Target, a STAS domain-containing protein from Gemmatimonadota: MSSIAVVEAPVPSLVAPFRLTSDHRLDFRRASLEALAAAAQAGEPAVSIDLTRTIELDASGLGVLVLLQKRARERGLRTRLVNPARAVREMLQLTRLDSLFELVTLE

Starting antibody Fv: VH: EVKLVESGGGLVQPGGSRKLSCAASGFTLSTYAIAWVRQAPGKGPEWVAFIIGIQSYKYYADTVTGRFTISRENAKNTLYLEMSSLRSEDTAMYYCARDSQREGYGERLEYWGQGTSVTVSS VL: DVVMTQTPLSLPVSLGDQASISCRSSQSLVDDNGRTFLHWYLQKPGQSPKLLIYKVSKRASGVPDRFSGSGSGTDFTLKISRVEAEDLGVYFCSQAFSEIPTFGGGTKLEIK

Co-folded model of the target and the binder:
């Protein structure tokens, strides 16, 4: 049972763009892997991607998130997706990839 | 102490160009969402452009897209707004403003500079 | 673009009065997680805007408790329970829901 009390949100490892789509794939991929490296260096238990303002996610963006999860798992880190919108959550469920990520809703 | 100081305003002719600077102190500029907001005389503020994340994702209002460029120079802890093809409608006080939180996404602007005035007139 | 409409444009008051300012958005400002991206700013004469209320009802640091915000969806209200001279100026609502934030046109709080 997760705590009901408001917990100070951790600083996310990386903020995602409003549209996490093919136009941003290479830049987001690079930034995600850099954020993973920094989180691992700092001894963090997870790499966190803030999706609070992300309103669009397509197959390219999803592919980057899956790559990130694979690389994080290899280094013993969880992959946390913060504040995913309903459309993002539904895409993860439909593709059966939701179990790969820690889905977190923060204020 | 968080401080933002804008500069580079002045009188410019229509079609001209101007580069605004915002010198930041008391925080590391690259770790916050930072915006340019302008306010024409007697009008409400207007979000012009902002930059978020370490990636420097850049967003522009439709009214300035293609004419204005936001950038930052991390070594100088300074934000810039390059303005070209200026029009009389661009006449305003230009402020830089910072999000309240590190790694924020421009949700709320807690810290503002005092502004620099740009007047576009023949 | 999300249009923010404020009423009234001017609100004359006597010191000590309660003041109420309305803000309406052209679309809902609530995201899928229930957060509402509506903020209020105060701009005193000759000054830059200052954040007053964020996320509808949360007071920014240093803001007295006589300021309160409320509302939901598209209709929002800022209230000042007892107006003081330092509260005079122009109040702006803003939304940060869309990709590019927008402000209302302002409500001038002034002495009768």
């Amino acid at each position: 049972m997760s705590s009901i009390a408001v917990v100070e949100a951790p600083v996310p490892s990386l903020v995602a763009p409003f549209r996490l789509t093919s136009d941003h794939r290479l830049d987001f991929r690079r930034a995600s892997l850099e954020a993973l490296a920094a989180a691992a260096q700092a001894g963090e238990p997870a790499v966190s991607i803030d999706l609070t303002r992300t309103i669009e996610l397509d197959a390219s963006g999803l592919g980057v998130l899956v790559l990130l999860q694979k690389r994080a798992r290899e280094r013993g880190l969880r992959t946390r997706l913060v504040n995913p919108a309903r459309a993002v959550r539904e895409m993860l469920q439909l593709t059966r990839l939701d179990s790969l990520f820690e889905l977190v809703t923060l204020e | 102490e968080v401080k933002l100081v804008e500069s580079g305003g002045g009188l410019v002719q229509p079609g001209g160009s101007r580069k605004l600077s915002c010198a930041a102190s008391g925080f590391t500029l690259s770790t916050y969402a930072i915006a340019w907001v302008r306010q024409a005389p007697g009008k409400g503020p207007e979000w012009v452009a902002f930059i978020i994340g370490i990636q420097s994702y850049k967003y522009y209002a439709d009214t300035v897209t293609g004419r204005f460029t936001i950038s930052r120079e991390n070594a100088k802890n300074t934000l810039y707004l390059e303005m070209s093809s200026l029009r009389s409608e661009d006449t305003a006080m230009y402020y830089c403003a910072r999000d309240s939180q590190r790694e924020g996404y421009g949700e709320r602007l807690e810290y503002w500079g005092q502004g620099t005035s740009v007047t576009v007139s023949s | 673009d999300v249009v923010m409409t404020q009423t009234p444009l001017s609100l004359p008051v006597s010191l000590g009065d309660q003041a109420s300012i309305s803000c309406r958005s052209s679309q809902s400002l609530v995201d899928d997680n229930g957060r509402t991206f509506l903020h209020w700013y105060l701009q005193k004469p000759g000054q830059s805007p200052k954040l007053l209320i964020y996320k509808v009802s949360k007071r920014a640091s240093g803001v007295p408790d006589r300021f309160s915000g409320s509302g939901s969806g598209t209709d929002f209200t800022l209230k000042i329970s007892r107006v003081e001279a330092e509260d005079l100026g122009v109040y702006f609502c803003s939304q940060a829901f869309s990709e590019i934030p927008t402000f209302g046109g302002g409500t001038k709080l002034e002495i009768k």

The site is mostly loop, bordered by helices. Heavy CDR-H2 covers target P17 and F18, light CDR-L3 gathers around target R53, and light CDR-L1 meets target N83 to R89. Binder residues are marked heavy or light, and numbering is sequential along each chain. All structures and effects on binding come from a prediction model, and none is measured.

## Variant 1

Swapping in heavy Y59F + heavy Y105S + light D32G is predicted to weaken binding relative to the start. Heavy Y59 loses the hydroxyl that can bond to the target F18 backbone, heavy Y105 its ring against target V15, D50, T52 and R53, and light D32 its side chain beside target A85 and R86. No reliable pose emerges, and the losses cannot be separated.

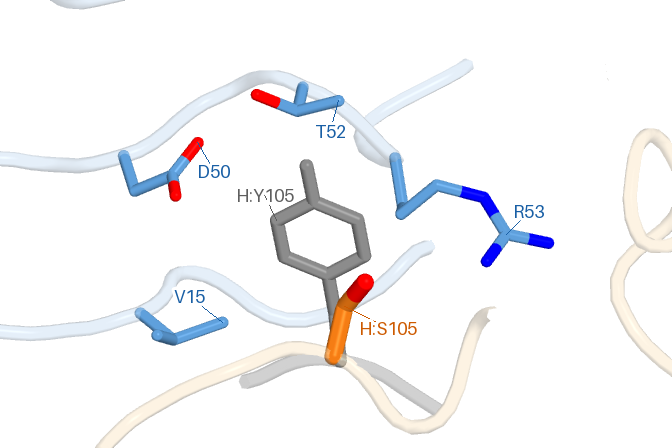
Heavy Y105S overlaid on the earlier pose, with the old side chain gray, the new orange, and target V15, D50, T52 and R53 blue. Here and below, any dashes link polar atoms that lie close in one sampled model; some don't hold up in repeat predictions, and the text doesn't count them.

## Variant 2

Modeled here is heavy I52E + heavy Y59E + light D32W, which appears to impair binding. The mutations put acids near hydrophobic target V15 and F18, and a bulky ring where light D32 bonds to the target R86 backbone. Either mismatch could matter, but the pose is uncertain.

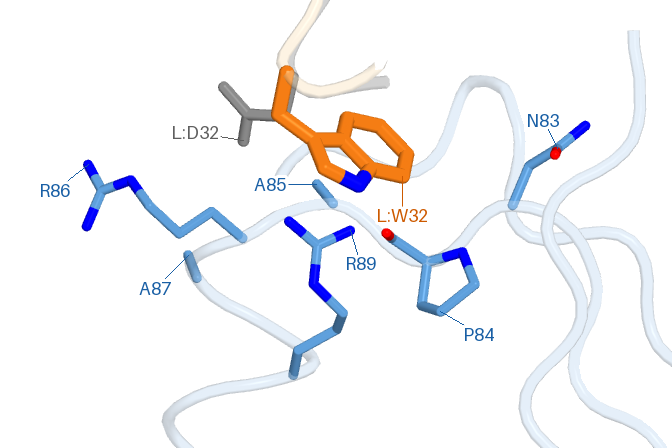
Light D32W overlaid on the earlier pose, near target A85, R86 and R89.

## Variant 3

Taken as a pair, light A96D + light F97Y appears to disfavor binding in the model. Both original residues hydrogen-bond to target R53 through their backbones. Larger side chains may distort that loop, though there is no dependable pose to check.

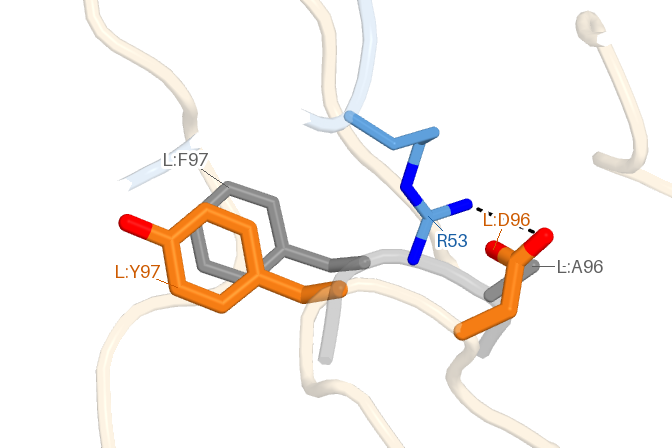
Light A96D + light F97Y beside target R53.

## Variant 4

Swapping in heavy Y57F is expected to leave binding about equal, so the start remains the running best. The ring keeps target P17 and adds H24 and F28, while two light-chain hydrogen bonds to target N83 disappear. The hydroxyl seems dispensable in this background.

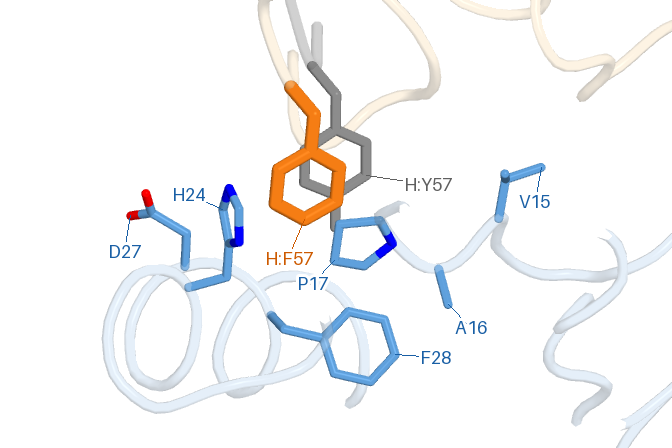
Heavy Y57F among target P17, H24 and F28.

## Variant 5

The modeled change is heavy Q55A + heavy E103R + light D32S, and it appears to enhance binding greatly. All three mutations enter the running best.

Heavy A55 trades packing against target A31 for a backbone hydrogen bond to target R30. Where heavy E103 only grazes the target, arginine lies against target V11 and bonds to the P12 and S13 backbones, a natural role for a long hydrogen-bond donor. Light S32 makes less contact than the aspartate. Meanwhile heavy Y57 gains a bond to the target V15 backbone and packing against D27 and F28. A closer heavy-chain fit plausibly explains the gain, but no mutation is isolated.

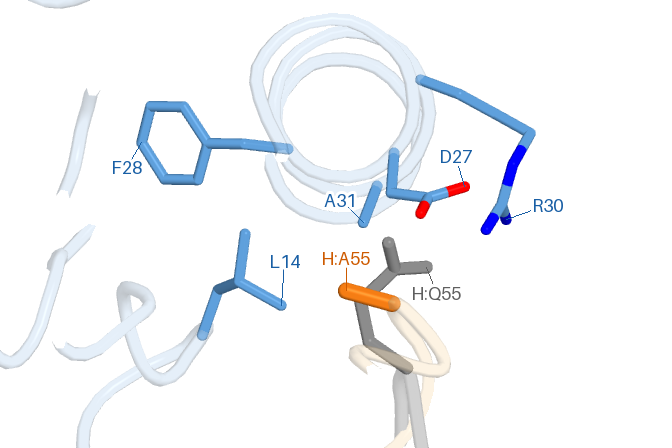
Heavy Q55A near target D27, R30 and A31.

## Variant 6

On its own, heavy Y59L appears to strongly disfavor predicted binding. Tyrosine bonds to the target F18 backbone and rests against F18 and H24, whereas leucine holds no stable contact. Heavy F50, A55 and Y57 also lose contacts, suggesting that this tyrosine seats the whole loop in a way hydrophobicity alone cannot.

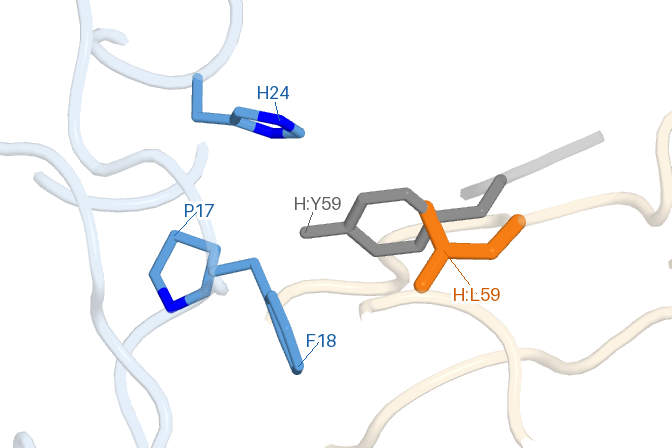
Heavy Y59L beside target P17, F18 and H24.

## Variant 7

Swapping in light A96T is predicted to give a roughly equal binder, and it is not kept. The backbone bond to target R53 survives, so a small branched side chain seems to fit. Light CDR-L1 gains contacts while heavy CDR-H3 loses some.

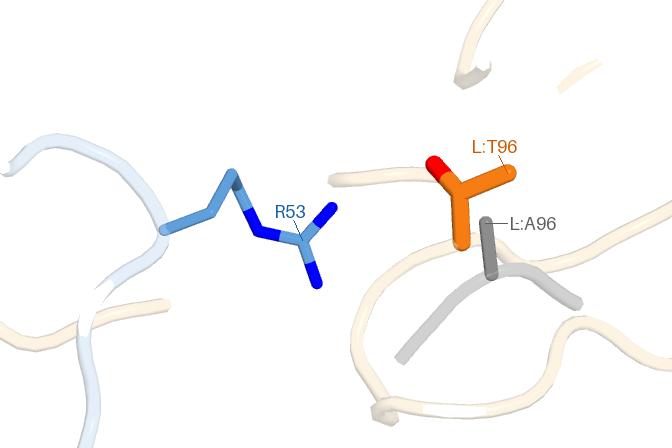
Light A96T beside target R53.

## Variant 8

This model carries heavy Y57D + heavy Y59W + light F37V, and binding appears severely impaired. Aspartate replaces a ring spanning target V15 to P17, H24, D27 and F28. Tryptophan lacks the hydroxyl facing target F18, and valine has less reach toward target R53. With no settled pose, each remains a possible cause.

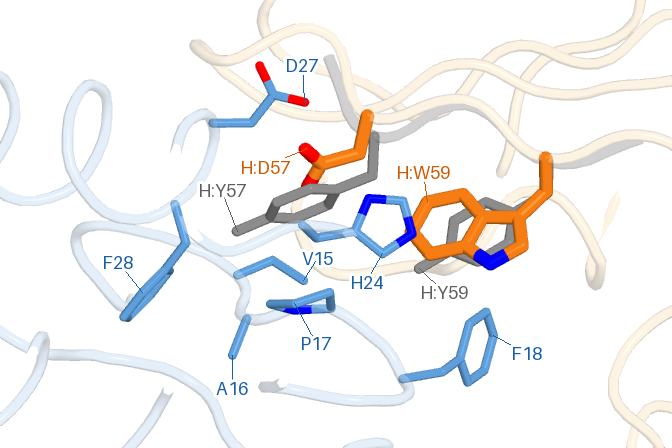
Heavy Y57D + heavy Y59W overlaid on the earlier pose, near target P17, F18, H24 and F28.

## Variant 9

Taken together, heavy Y57N + light F37L appears to disfavor modeled binding sharply. Rings that lie against the target P17 patch and target R53 give way to smaller side chains. Lost packing is a likely cause, though the complex cannot be placed reliably.

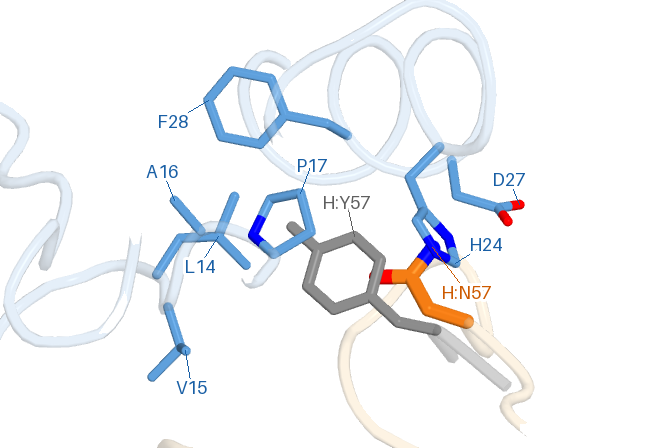
Heavy Y57N overlaid on the earlier pose, near target V15, P17 and F28.

## Variant 10

Swapping in light F37Q + light A96D is predicted to leave a much weaker binder. Light D96 keeps its backbone bond to target R53 and adds a salt bridge, but light Q37 hardly reaches that arginine and light F97 loses its bond to it. The added charge pair apparently cannot make up for what is lost.

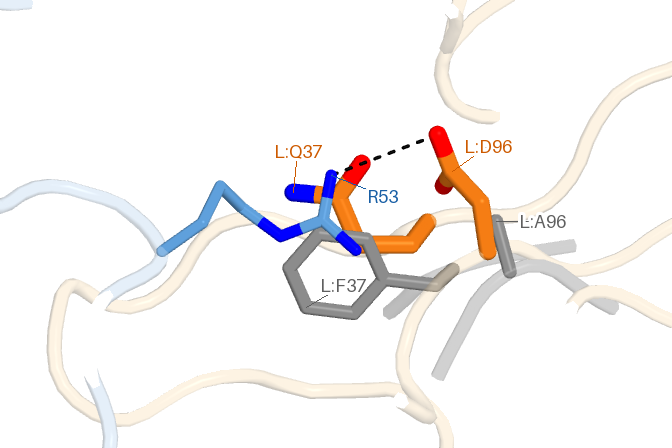
Light A96D + light F37Q around target R53.

## Variant 11

Modeled in this case is light S98D, which appears to impair binding severely. The position goes from marginal contact to a backbone bond with target R53. Across the interface, however, heavy A55 loses its bond to target R30, and heavy Y57 its bond to target V15 and packing against D27. The local gain may come with a shift that unseats CDR-H2.

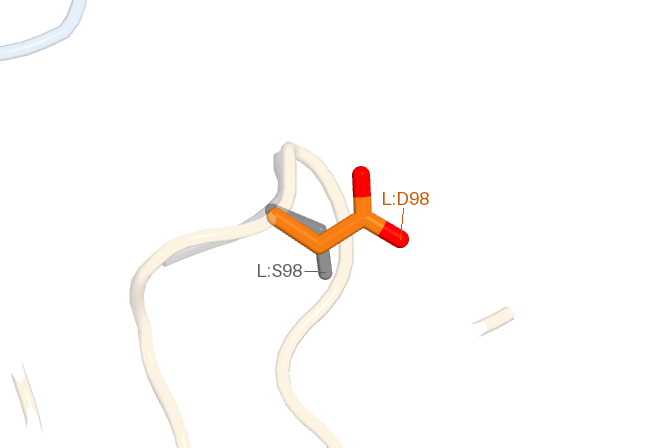
Light S98D, with the old binder overlaid on the new pose and no target residue close enough to draw.

## Variant 12

As a pair, heavy Y57G + heavy K58G appears highly unfavorable for computed binding. Heavy K58 only brushes target H24, but heavy Y57 covers a broad patch. Two glycines remove that surface and may loosen the loop, although the resulting pose is unresolved.

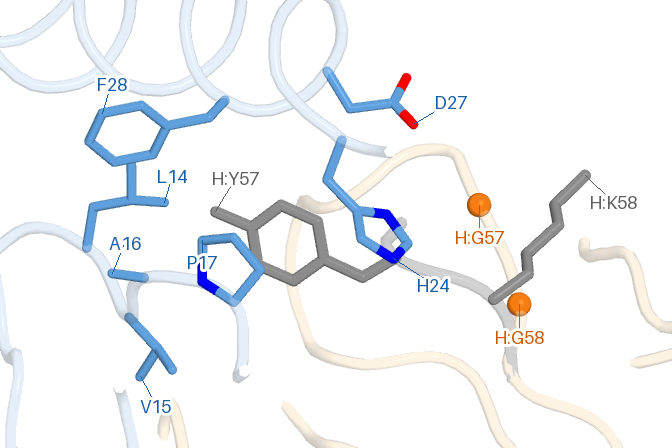
Heavy Y57G + heavy K58G overlaid on the earlier pose, near target P17, H24 and F28.

## Variant 13

Swapping in heavy I54P + heavy E107G is predicted to strengthen binding, and both join the running best. Heavy I54 skims target R30 and E34, whereas proline settles against target L14 and may stiffen the loop. Heavy G107 gives up a salt bridge to target R53, and light S32 and N33 gain hydrogen bonds around target P84 to R89. That bridge seems expendable, though either mutation could drive the gain.

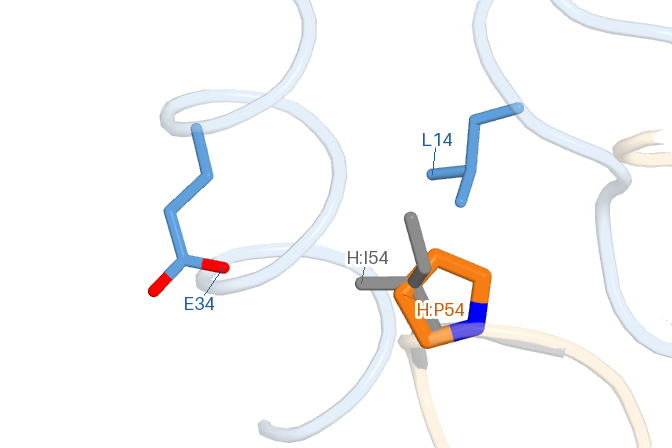
Heavy I54P near target L14 and E34.

## Variant 14

The model here contains heavy Y59M + light F37Q + light S98W, and binding appears far weaker. The mutations remove rings from target F18 and R53 and add bulk where serine scarcely meets either. The pose is unreliable, but the result agrees with earlier replacements of heavy Y59 and light F37.

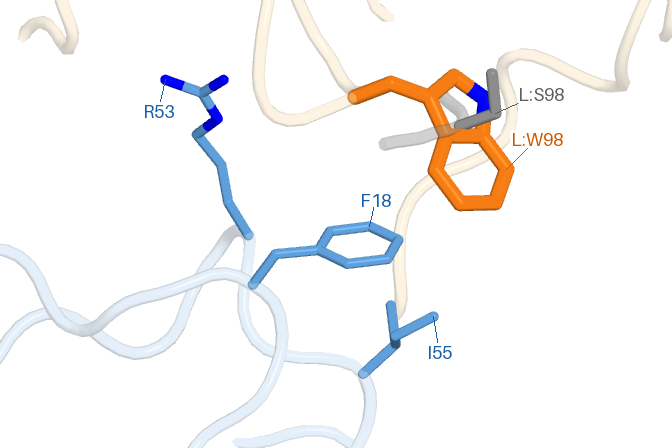
Light S98W near target F18, R53 and I55.

## Variant 15

Together, heavy Y57Q + heavy G104E appears to strongly disfavor predicted binding. Glutamine lacks the broad face of tyrosine, and glutamate adds bulk and charge where glycine sits near target V15 and D50. Lost packing and repulsion are both plausible, with no trustworthy pose to distinguish them.

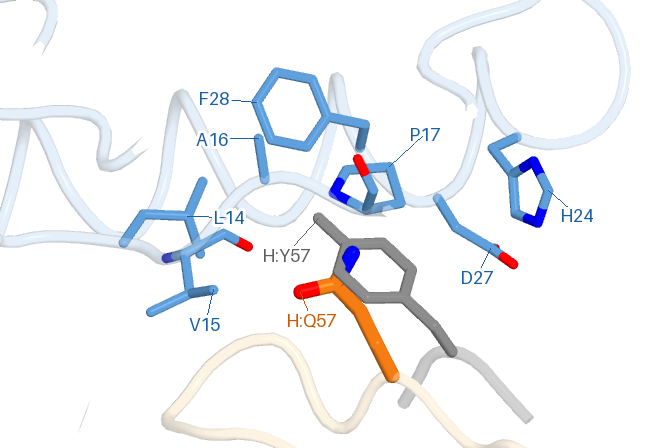
Heavy Y57Q overlaid on the earlier pose, near target V15, P17, H24 and F28.

## Variant 16

Swapping in heavy Y105F is expected to give a stronger binder, and it is kept. The ring stays against target R53 but leaves target F18. Light F37 moves from target R53 to T52, and the light S98 and E99 backbones bond to target R53 as light F97 lets go. Removing the hydroxyl may permit a better arrangement around this arginine.

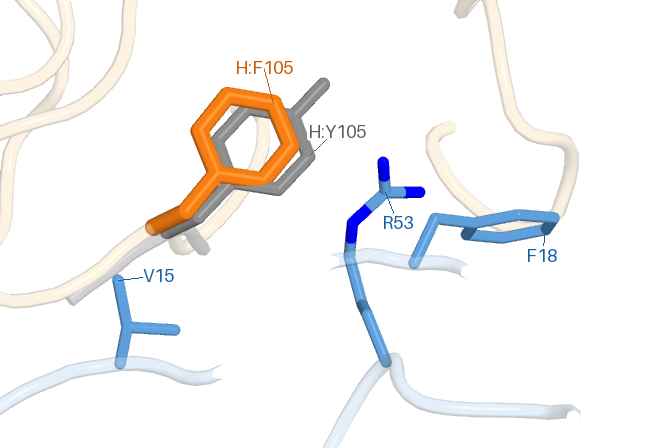
Heavy Y105F near target V15, F18 and R53.

## Final design

The overall best carries heavy I54P + heavy Q55A + heavy E103R + heavy Y105F + heavy E107G + light D32S. It is predicted to bind far better than the start, with a confidently modeled interface.

Final sequence: VH: EVKLVESGGGLVQPGGSRKLSCAASGFTLSTYAIAWVRQAPGKGPEWVAFIIGPASYKYYADTVTGRFTISRENAKNTLYLEMSSLRSEDTAMYYCARDSQRRGFGGRLEYWGQGTSVTVSS VL: DVVMTQTPLSLPVSLGDQASISCRSSQSLVDSNGRTFLHWYLQKPGQSPKLLIYKVSKRASGVPDRFSGSGSGTDFTLKISRVEAEDLGVYFCSQAFSEIPTFGGGTKLEIK

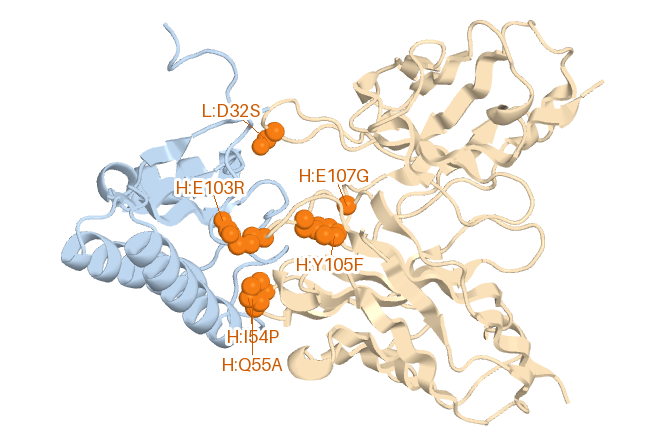
The final complex, with the target pale blue, the binder pale orange and side chains that differ from the start as orange spheres.

## What the target wants

The predictions favor two aromatic anchors: tyrosine at heavy 59 against target F18, and a ring at heavy 57 across target P17, H24 and F28. Phenylalanine serves at heavy 57 in the starting background, while the final tyrosine also bonds to the target V15 backbone. Proline at heavy 54, alanine at heavy 55 and arginine at heavy 103 extend this surface, though each is supported only in combination.

Around target T52 and R53, the models favor phenylalanines at heavy 105 and light 37, with small, uncharged residues at light 96 and 98 bonding through their backbones. Polar light S32, N33 and R35 hold the edge from target N83 to R89.

The predictions argue against removing the rings at heavy 57, heavy 59 or light 37, although only heavy 59 loses its ring in isolation. They also disfavor aspartate at light 96 or 98, where a new bond to target R53 can come at the expense of contacts elsewhere.